# Editing a minibinder against a Pseudomonas DUF3828 domain-containing protein

Target sequence: MRLHKKVYQALCLSALGLVLLGCSDKASTPQATVKQLADWYLKNGFKEGYSALFNIDDAKPLFDPAIIRLLGQAEAERDRQIKAHPEDKPPFVDNMFITGFQDRVDRYRITDTHQWGEIAHSQLAWSTLGDSTFNDTKVLLRKTPEGWRITDIIYDENHPAHRLTEALKIDR

Starting binder: SSSSSSSMEEADEEYLKLLSGMYDKLEERARQRAAAGGDGEEEEELDREERALLEEYERLERQYERQAAELSELLEEESQ

Backbone model:
Amino acid sequence: MRLHKKVYQALCLSALGLVLLGCSDKASTPQATVKQLADWYLKNGFKEGYSALFNIDDAKPLFDPAIIRLLGQAEAERDRQIKAHPEDKPPFVDNMFITGFQDRVDRYRITDTHQWGEIAHSQLAWSTLGDSTFNDTKVLLRKTPEGWRITDIIYDENHPAHRLTEALKIDR
Amino acid sequence: SSSSSSSMEEADEEYLKLLSGMYDKLEERARQRAAAGGDGEEEEELDREERALLEEYERLERQYERQAAELSELLEEESQ
């Protein structure tokens, strides 16, 4: 009994210490989710082809379940179109779903984050190699029991209908 | 089978659209707050409106999560 309590107390203090040291804080912030997405994209977004949609399996835990389902529907439609019309260019074959533009990126910045309770947005800016300018996107997030998850990406605030949830629609 | 999948798609689309609207309203409120420049009466009104939007979000989120969980369970049963 006494030894078991001491071990349990030590484990609780260790878990509390991790929260205070910022590992849990990083995992529990909108910025941490956005950073994980951006790091993943720099490493993986241009591997094995030109569409991040089909290379996104590792990044799916960063997205809201609704977005994961939209991604799956887009993949299924792409596969259906390939089978039905093998001579045509299939839909959903560009890497634009994460950045909103075709160019390869090599750097990012997370500039502004605004949070209202359990919903938030964060500015994620991308740049290409040899370019001093950044292209801003706005990442929308909500807090879930599993952490902050992405619910949309607005590729250009001046054209807010240009966003991930619209880009994934099959029959617009 | 396709009925439950279609219902989930409709639930997801409706929820994401409503959530997008909440972000837009909260951003407009934040812009109005910055423009208010410390006017106490205007800031108090903006605070009250923000709380109302967040309460509406919490209600919609709970409703969606119940619906999505129910539909997920149906889809699981259909796959067995």
């Amino acid at each position: 009994m006494r030894l078991h309590k001491k071990v349990y107390q030590a484990l609780c203090l260790s878990a509390l210490g991790l929260v205070l040291l910022g590992c849990s804080d990083k995992a529990s912030t909108p910025q941490a989710t956005v950073k994980q997405l951006a790091d993943w994209y720099l490493k993986n977004g241009f591997k094995e082809g030109y569409s991040a949609l089909f290379n996104i399996d590792d990044a799916k835990p960063l997205f809201d379940p609704a977005i994961i389902r939209l991604l799956g529907q887009a993949e299924a439609e792409r596969d259906r179109q390939i089978k039905a019309h093998p001579e045509d260019k299939p839909p959903f074959v560009d890497n634009m779903f994460i950045t909103g533009f075709q160019d390869r990126v090599d750097r990012y910045r997370i500039t502004d984050t605004h949070q209202w309770g359990e919903i938030a947005h964060s500015q994620l800016a991308w740049s290409t190699l040899g370019d001093s300018t950044f292209n801003d996107t706005k990442v929308l997030l909500r807090k879930t029991p599993e952490g902050w998850r992405i619910t949309d990406i607005i590729y250009d605030e001046n054209h807010p209908a240009h966003r991930l949830t619209e880009a994934l629609k099959i029959d617009r | 089978s396709s009925s439950s999948s279609s219902s989930m798609e409709e639930a997801d689309e409706e929820y994401l659209k409503l959530l997008s609207g909440m972000y837009d309203k909260l951003e407009e409120r934040a812009r109005q707050r910055a423009a208010a420049g410390g006017d106490g009466e205007e800031e108090e009104e903006l605070d009250r409106e923000e709380r109302a939007l967040l309460e509406e979000y919490e209600r919609l989120e709970r409703q969606y999560e119940r619906q999505a969980a129910e539909l997920s369970e149906l889809l699981e049963e259909e796959s067995q």

Every structure and binding outcome here is a prediction, with no laboratory measurement behind it.

## Mutant 1

Do M8L, Y57H and E61V loosen the binder's hold on the target? No, the predicted hold becomes firmer.

L8 in helix 1 still rests against target R69, and H57 in helix 2 against target I119. V61 replaces a salt bridge to target R142 with nonpolar contact, so that charge pair appears dispensable. Binder Y15 leaves R142 to lie against target D64 and A66, hydrogen bonding to D64. No edit can be credited alone, but all carry forward: this mutant becomes the parent, the best design so far.

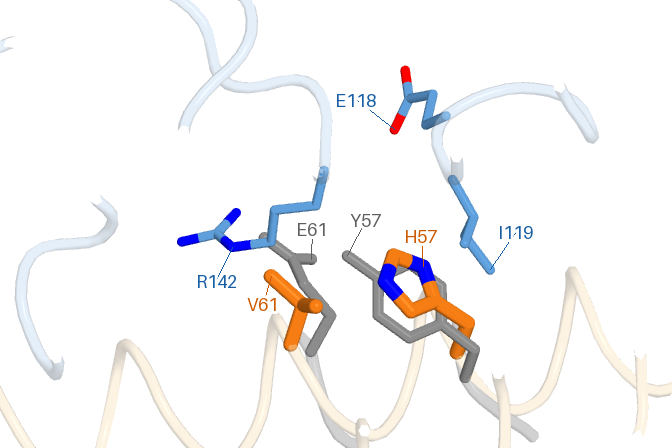
Y57H and E61V near target E118, I119 and R142, with old side chains gray, new ones orange and target residues blue. Only one of the repeated predictions is pictured each time, with dashes for its possible hydrogen bonds; the text follows the consensus of the predictions, so the two can differ.

## Mutant 2

Is it true that E9R and Y23V would impair recognition of the target? Not true; predicted recognition improves.

R9 keeps contact with target Q73 but loses the hydrogen bond. Y23 touched target I119 and L140 and hydrogen bonded to T151 and the L141 backbone; V23 touches only L140. Binder E13 loses its salt bridge to target K169 but meets L70, while binder L16 gains target T151 and T165. Perhaps the smaller valine lets helix 1 settle more snugly, though the edits are not separated. This mutant becomes the parent.

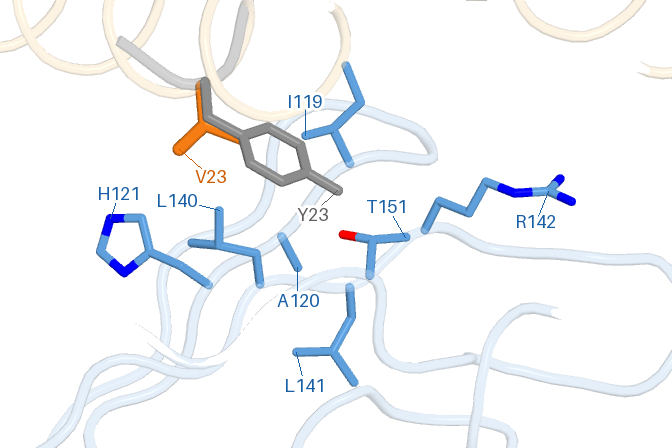
Y23V beside target I119, H121, L140, L141 and T151.

## Mutant 3

Would S20G, E44A and Y64N make the binder better? Probably not; predicted binding looks unchanged.

G20 gives up a hydrogen bond to target R163 and only grazes L140. Position 44 has no lasting target contact either way, and N64 preserves tyrosine's hydrogen bond to target R69. Binder E65 loses its salt bridge to target R142, so neither lost polar link seems essential. The parent stays.

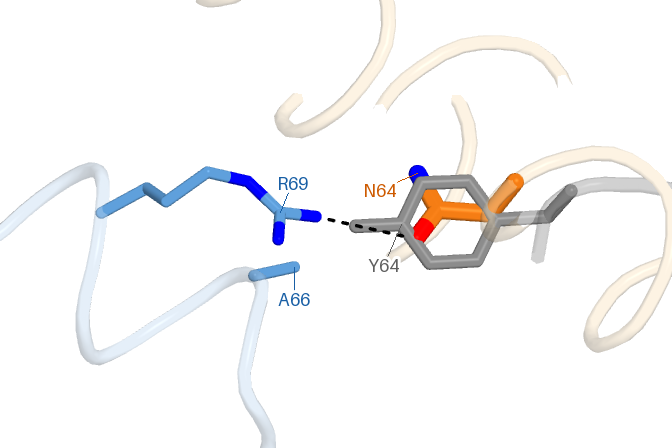
Y64N beside target A66 and R69.

## Mutant 4

Do L8W, Y15D and H57F disrupt association with the target? Yes, predicted association is severely disrupted, and the parent stays.

The mutant cannot be placed reliably, so its contacts are unknown. In the parent, L8 meets target R69 and H57 meets I119, while Y15 lies against target D64 and A66 and hydrogen bonds to D64 and R142. Aspartate would remove that ring and put negative charge near D64, a plausible cause, though the other edits may contribute.

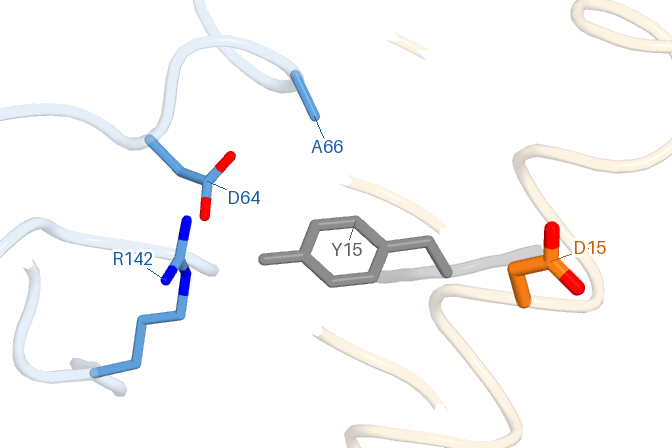
Y15D near target D64, A66 and R142, with the mutant laid onto the parent's pose.

## Mutant 5

True or false: the mutant with D24R and A30S binds less tightly than the parent? True, it is predicted to bind far less tightly.

Neither helix 1 position has lasting target contact before or after. Yet the binder shifts, its Y15 parts from target D64, and its S20 loses the hydrogen bond to target R163. The charge reversal might act indirectly, but the contacts do not explain the shift. The parent stays.

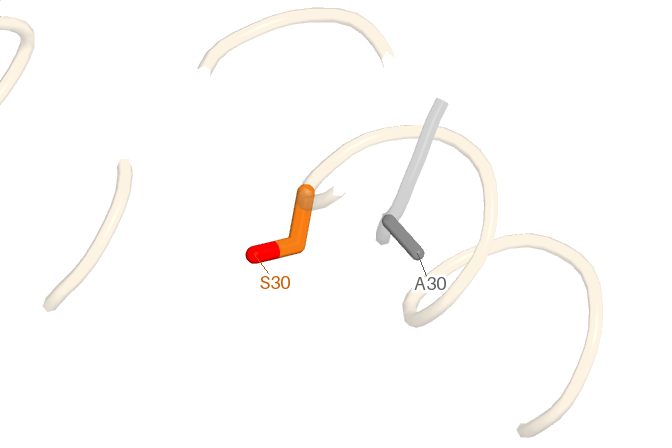
A30S, with the parent laid onto the new pose and no target residue close enough to draw.

## Mutant 6

Do E13M and A30S weaken the binder's grip? No, the predicted grip is about the same, and the parent stays.

M13 touches target L70 and K169 just as glutamate did, suggesting that this position needs no charge. S30 adds a hydrogen bond to target W116 without evident benefit. Since A30S is tolerated here, D24R becomes the likelier culprit in mutant 5, though it is never tested alone.

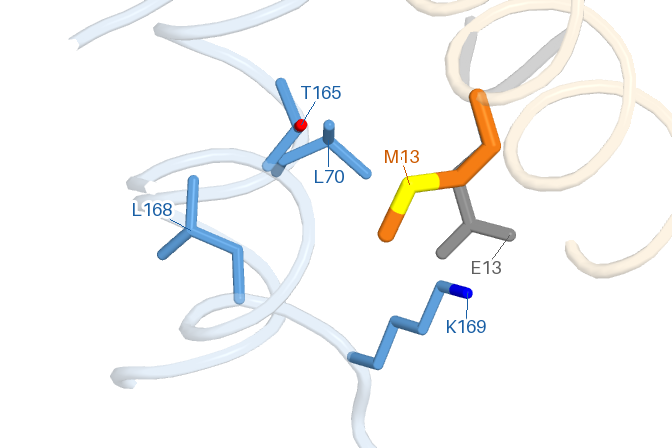
E13M among target L70, T165, L168 and K169.

## Mutant 7

Would L8M, L26I and L54Y impair recognition of the target? Yes, predicted recognition is impaired.

M8 still meets target R69. The leucines at binder 26 and 54, one on each helix, both touched target W116 and I119; their replacements keep only W116. Leucine's shape may fit this hydrophobic strand surface better. Binder E27 also moves away from the like-charged target E157, apparently without compensating. The parent stays.

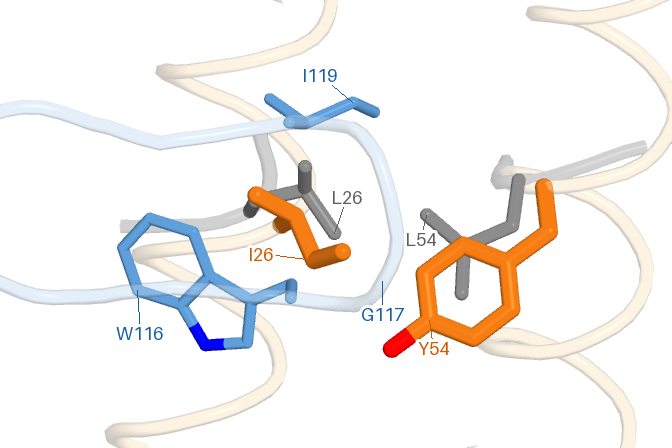
L26I and L54Y beside target W116, G117 and I119.

## Mutant 8

Would L19P and H57F improve the binder? Probably not; predicted binding looks far worse.

No dependable placement emerges. In the parent, L19 rests against target T151 and H57 against I119. Proline lacks the backbone hydrogen that a helix needs and probably distorts helix 1. However, H57F also appears in mutant 4, so it cannot be cleared. The parent stays.

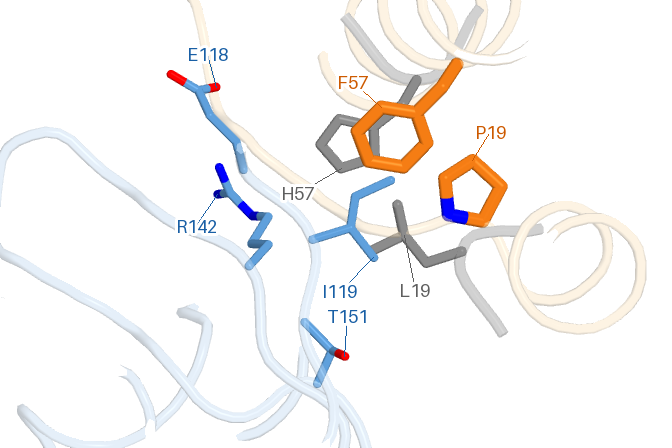
H57F and L19P near target E118, I119, R142 and T151, with the mutant laid onto the parent's pose.

## Mutant 9

Do M22I and Y64N disrupt the binder's association with the target? No, predicted association is essentially unaffected.

M22 has no lasting target contact, and I22 only brushes target I119. N64 again hydrogen bonds to target R69, suggesting that a small polar side chain suffices. Binder L8 loses contact with R69 and binder E65 its salt bridge to target R142, at no apparent cost. The parent stays.

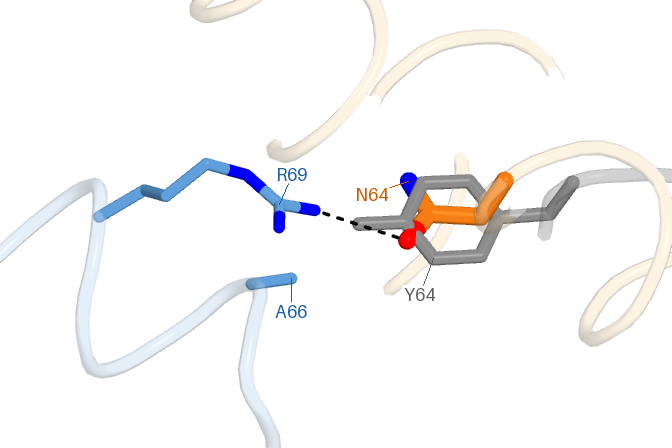
Y64N next to target A66 and R69.

## Mutant 10

True or false: Y15D with E65K binds less tightly than the parent? True, predicted binding is far weaker, and the parent stays.

The binding arrangement becomes uncertain. Y15D again removes the ring beside target D64 and A66, while E65K replaces the salt bridge partner of target R142 with a like charge. Mutants 3 and 9 tolerate losing that bridge, which points toward Y15D, although repulsion from lysine could add harm.

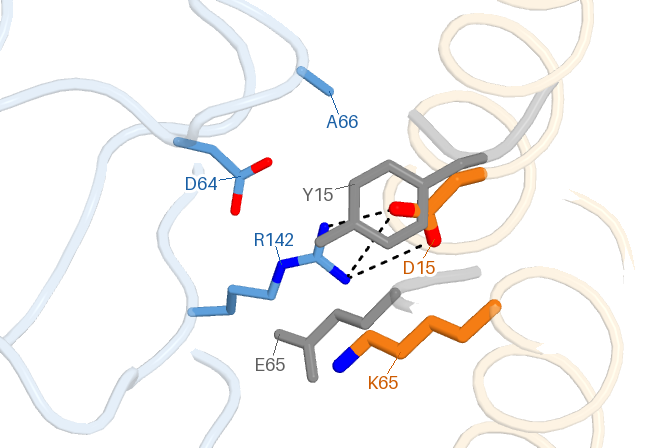
Y15D and E65K near target D64, A66 and R142.

## Mutant 11

Do R9H, E13Q and V61A reduce the binder's hold on the target? Yes, the predicted hold is greatly reduced.

H9 adds contact with target L70 and a hydrogen bond to Q73. Q13 keeps target L70 and K169 and hydrogen bonds to the T165 backbone. But A61 scarcely reaches target R142, the binder shifts, and its Y15 leaves target D64, as in mutant 5. The new hydrogen bonds may come at the expense of the overall fit. The parent stays.

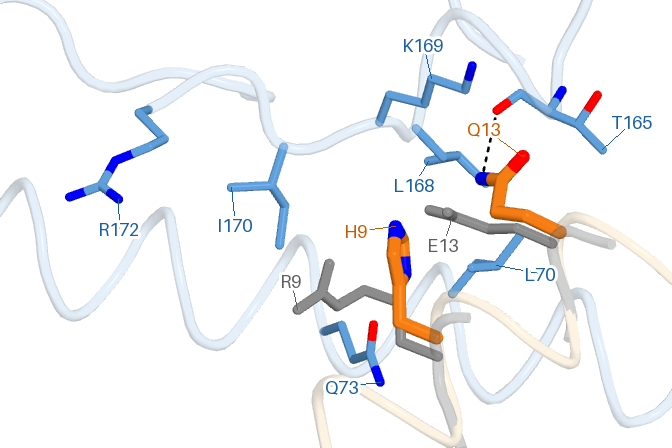
R9H and E13Q near target L70, Q73, T165 and K169.

## Mutant 12

Is it true that D12G, E50M and S72L would impair recognition? True, predicted recognition is badly impaired.

This mutant has no trustworthy placement. In the parent, D12 sits against target A66 and L70 and forms a salt bridge with R69; E50 touches target W116, and S72 has no lasting contact. Glycine would erase the side-chain contacts at 12 and could loosen helix 1, though its effect is not isolated. The parent stays.

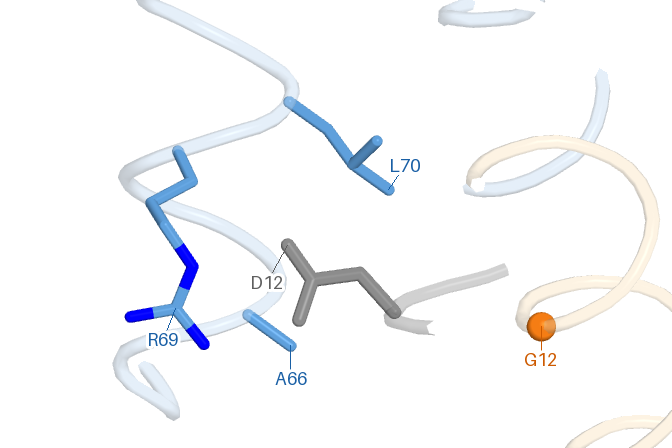
D12G near target A66, R69 and L70, with the mutant laid onto the parent's pose.

## Mutant 13

Would S5R and V23I make the binder better? Probably not; predicted binding looks much the same.

Position 5 only skims target Q73 with either side chain. I23 keeps target L140 and also reaches I119 and H121. There seems to be room for the extra carbon, but added contact brings no evident gain. The parent stays.

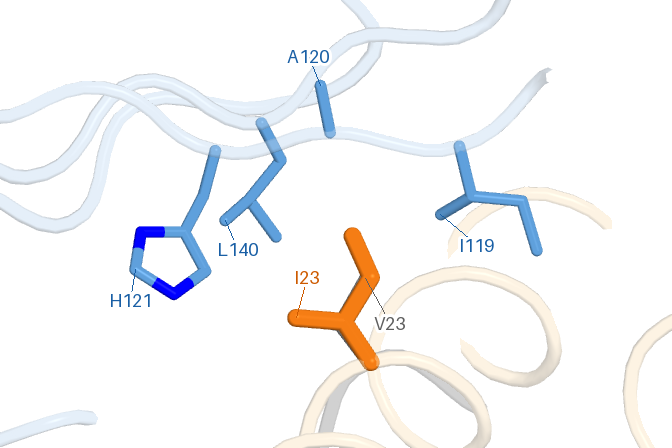
V23I among target I119, A120, H121 and L140.

## Mutant 14

Do D12L, L54M and Y64L disrupt association? Yes, predicted association suffers heavily.

Where the binder sits is unclear. Leucines at 12 and 64 can supply neither the salt bridge nor the hydrogen bond that the parent makes to target R69, and L54M alters a contact with target W116 and I119. Depriving R69 of these polar partners may contribute. The parent stays.

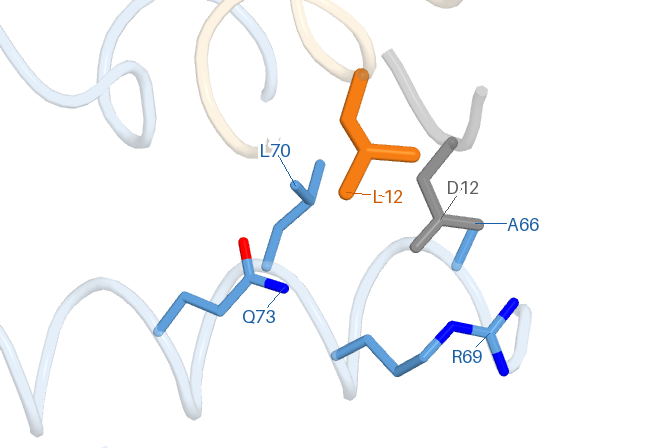
D12L near target A66, R69, L70 and Q73, with the mutant laid onto the parent's pose.

## Mutant 15

True or false: the mutant with D12M, L19A and E27D binds less tightly than the parent? True, predicted binding is weaker.

M12 touches target A66, R69 and L70 without a salt bridge, and binder Y64 trades its R69 hydrogen bond for contact with A66. A19 no longer reaches target T151. The shorter D27 keeps the hydrogen bond to target H121 and the salt bridge to K138 but loses W116. Any of these losses could matter, though a binding arrangement survives without D12. The parent stays.

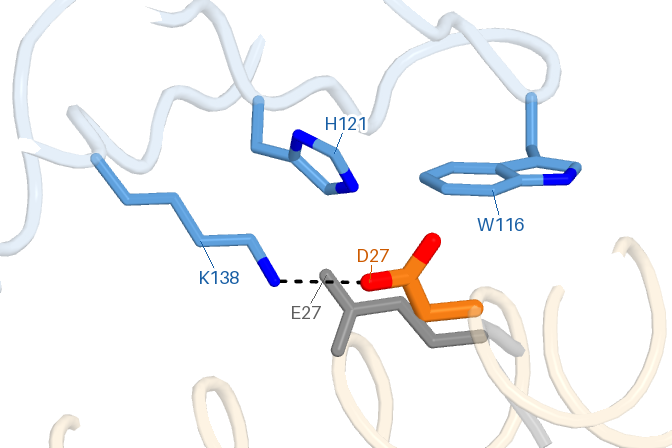
E27D beside target W116, H121 and K138.

## Mutant 16

Do D12H, E13I and S20I loosen the binder's hold? Yes, the predicted hold is far looser.

No reliable arrangement is found. H12 lacks the negative charge that paired with target R69, I13 brings a branched side chain to the position facing target L70 and K169, and isoleucine cannot make S20's hydrogen bond to target R163. Mutant 3 tolerates losing that bond, so any harm at 20 more likely comes from bulk. The parent stays.

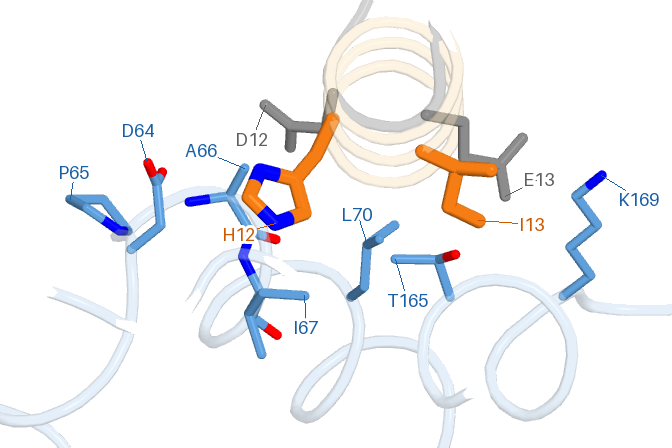
D12H and E13I near target A66, L70, T165 and K169, with the mutant laid onto the parent's pose.

## What this target wants

The best design is mutant 2, carrying M8L, E9R, Y23V, Y57H and E61V, and it is predicted to bind far better than the starting binder.

Final binder: SSSSSSSLREADEEYLKLLSGMVDKLEERARQRAAAGGDGEEEEELDREERALLEEHERLVRQYERQAAELSELLEEESQ

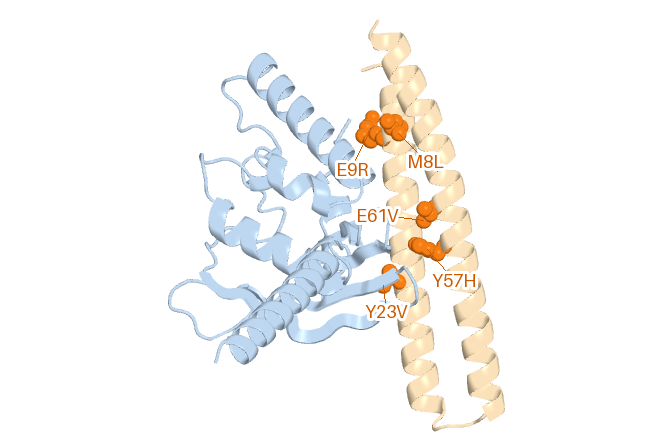
The final complex, with the target pale blue, the binder pale orange and side chains that differ from the start as orange spheres.

The predictions favor aspartate at binder 12, paired with target R69, and tyrosine at 15, against target D64 and A66. Every mutant replacing either fares worse, though always alongside other edits. A hydrogen-bonding side chain at binder 64, tyrosine or asparagine, also suits R69.

The favored nonpolar contacts come from binder L16 against target A66, I67, T151 and T165, binder L19 against T151, valine or isoleucine at 23 against L140, and leucines at 26 and 54 against W116 and I119. The best design also sets its E27 against target W116, H121 and K138, its H57 against I119 and its V61 against R142.

Binder positions 13, 20 and 65 appear able to spare their charge or polar links. The predictions caution against proline within helix 1, acid at 15, charge reversal at 24, and extra hydrogen bonds that come with Y15 pulling away from target D64.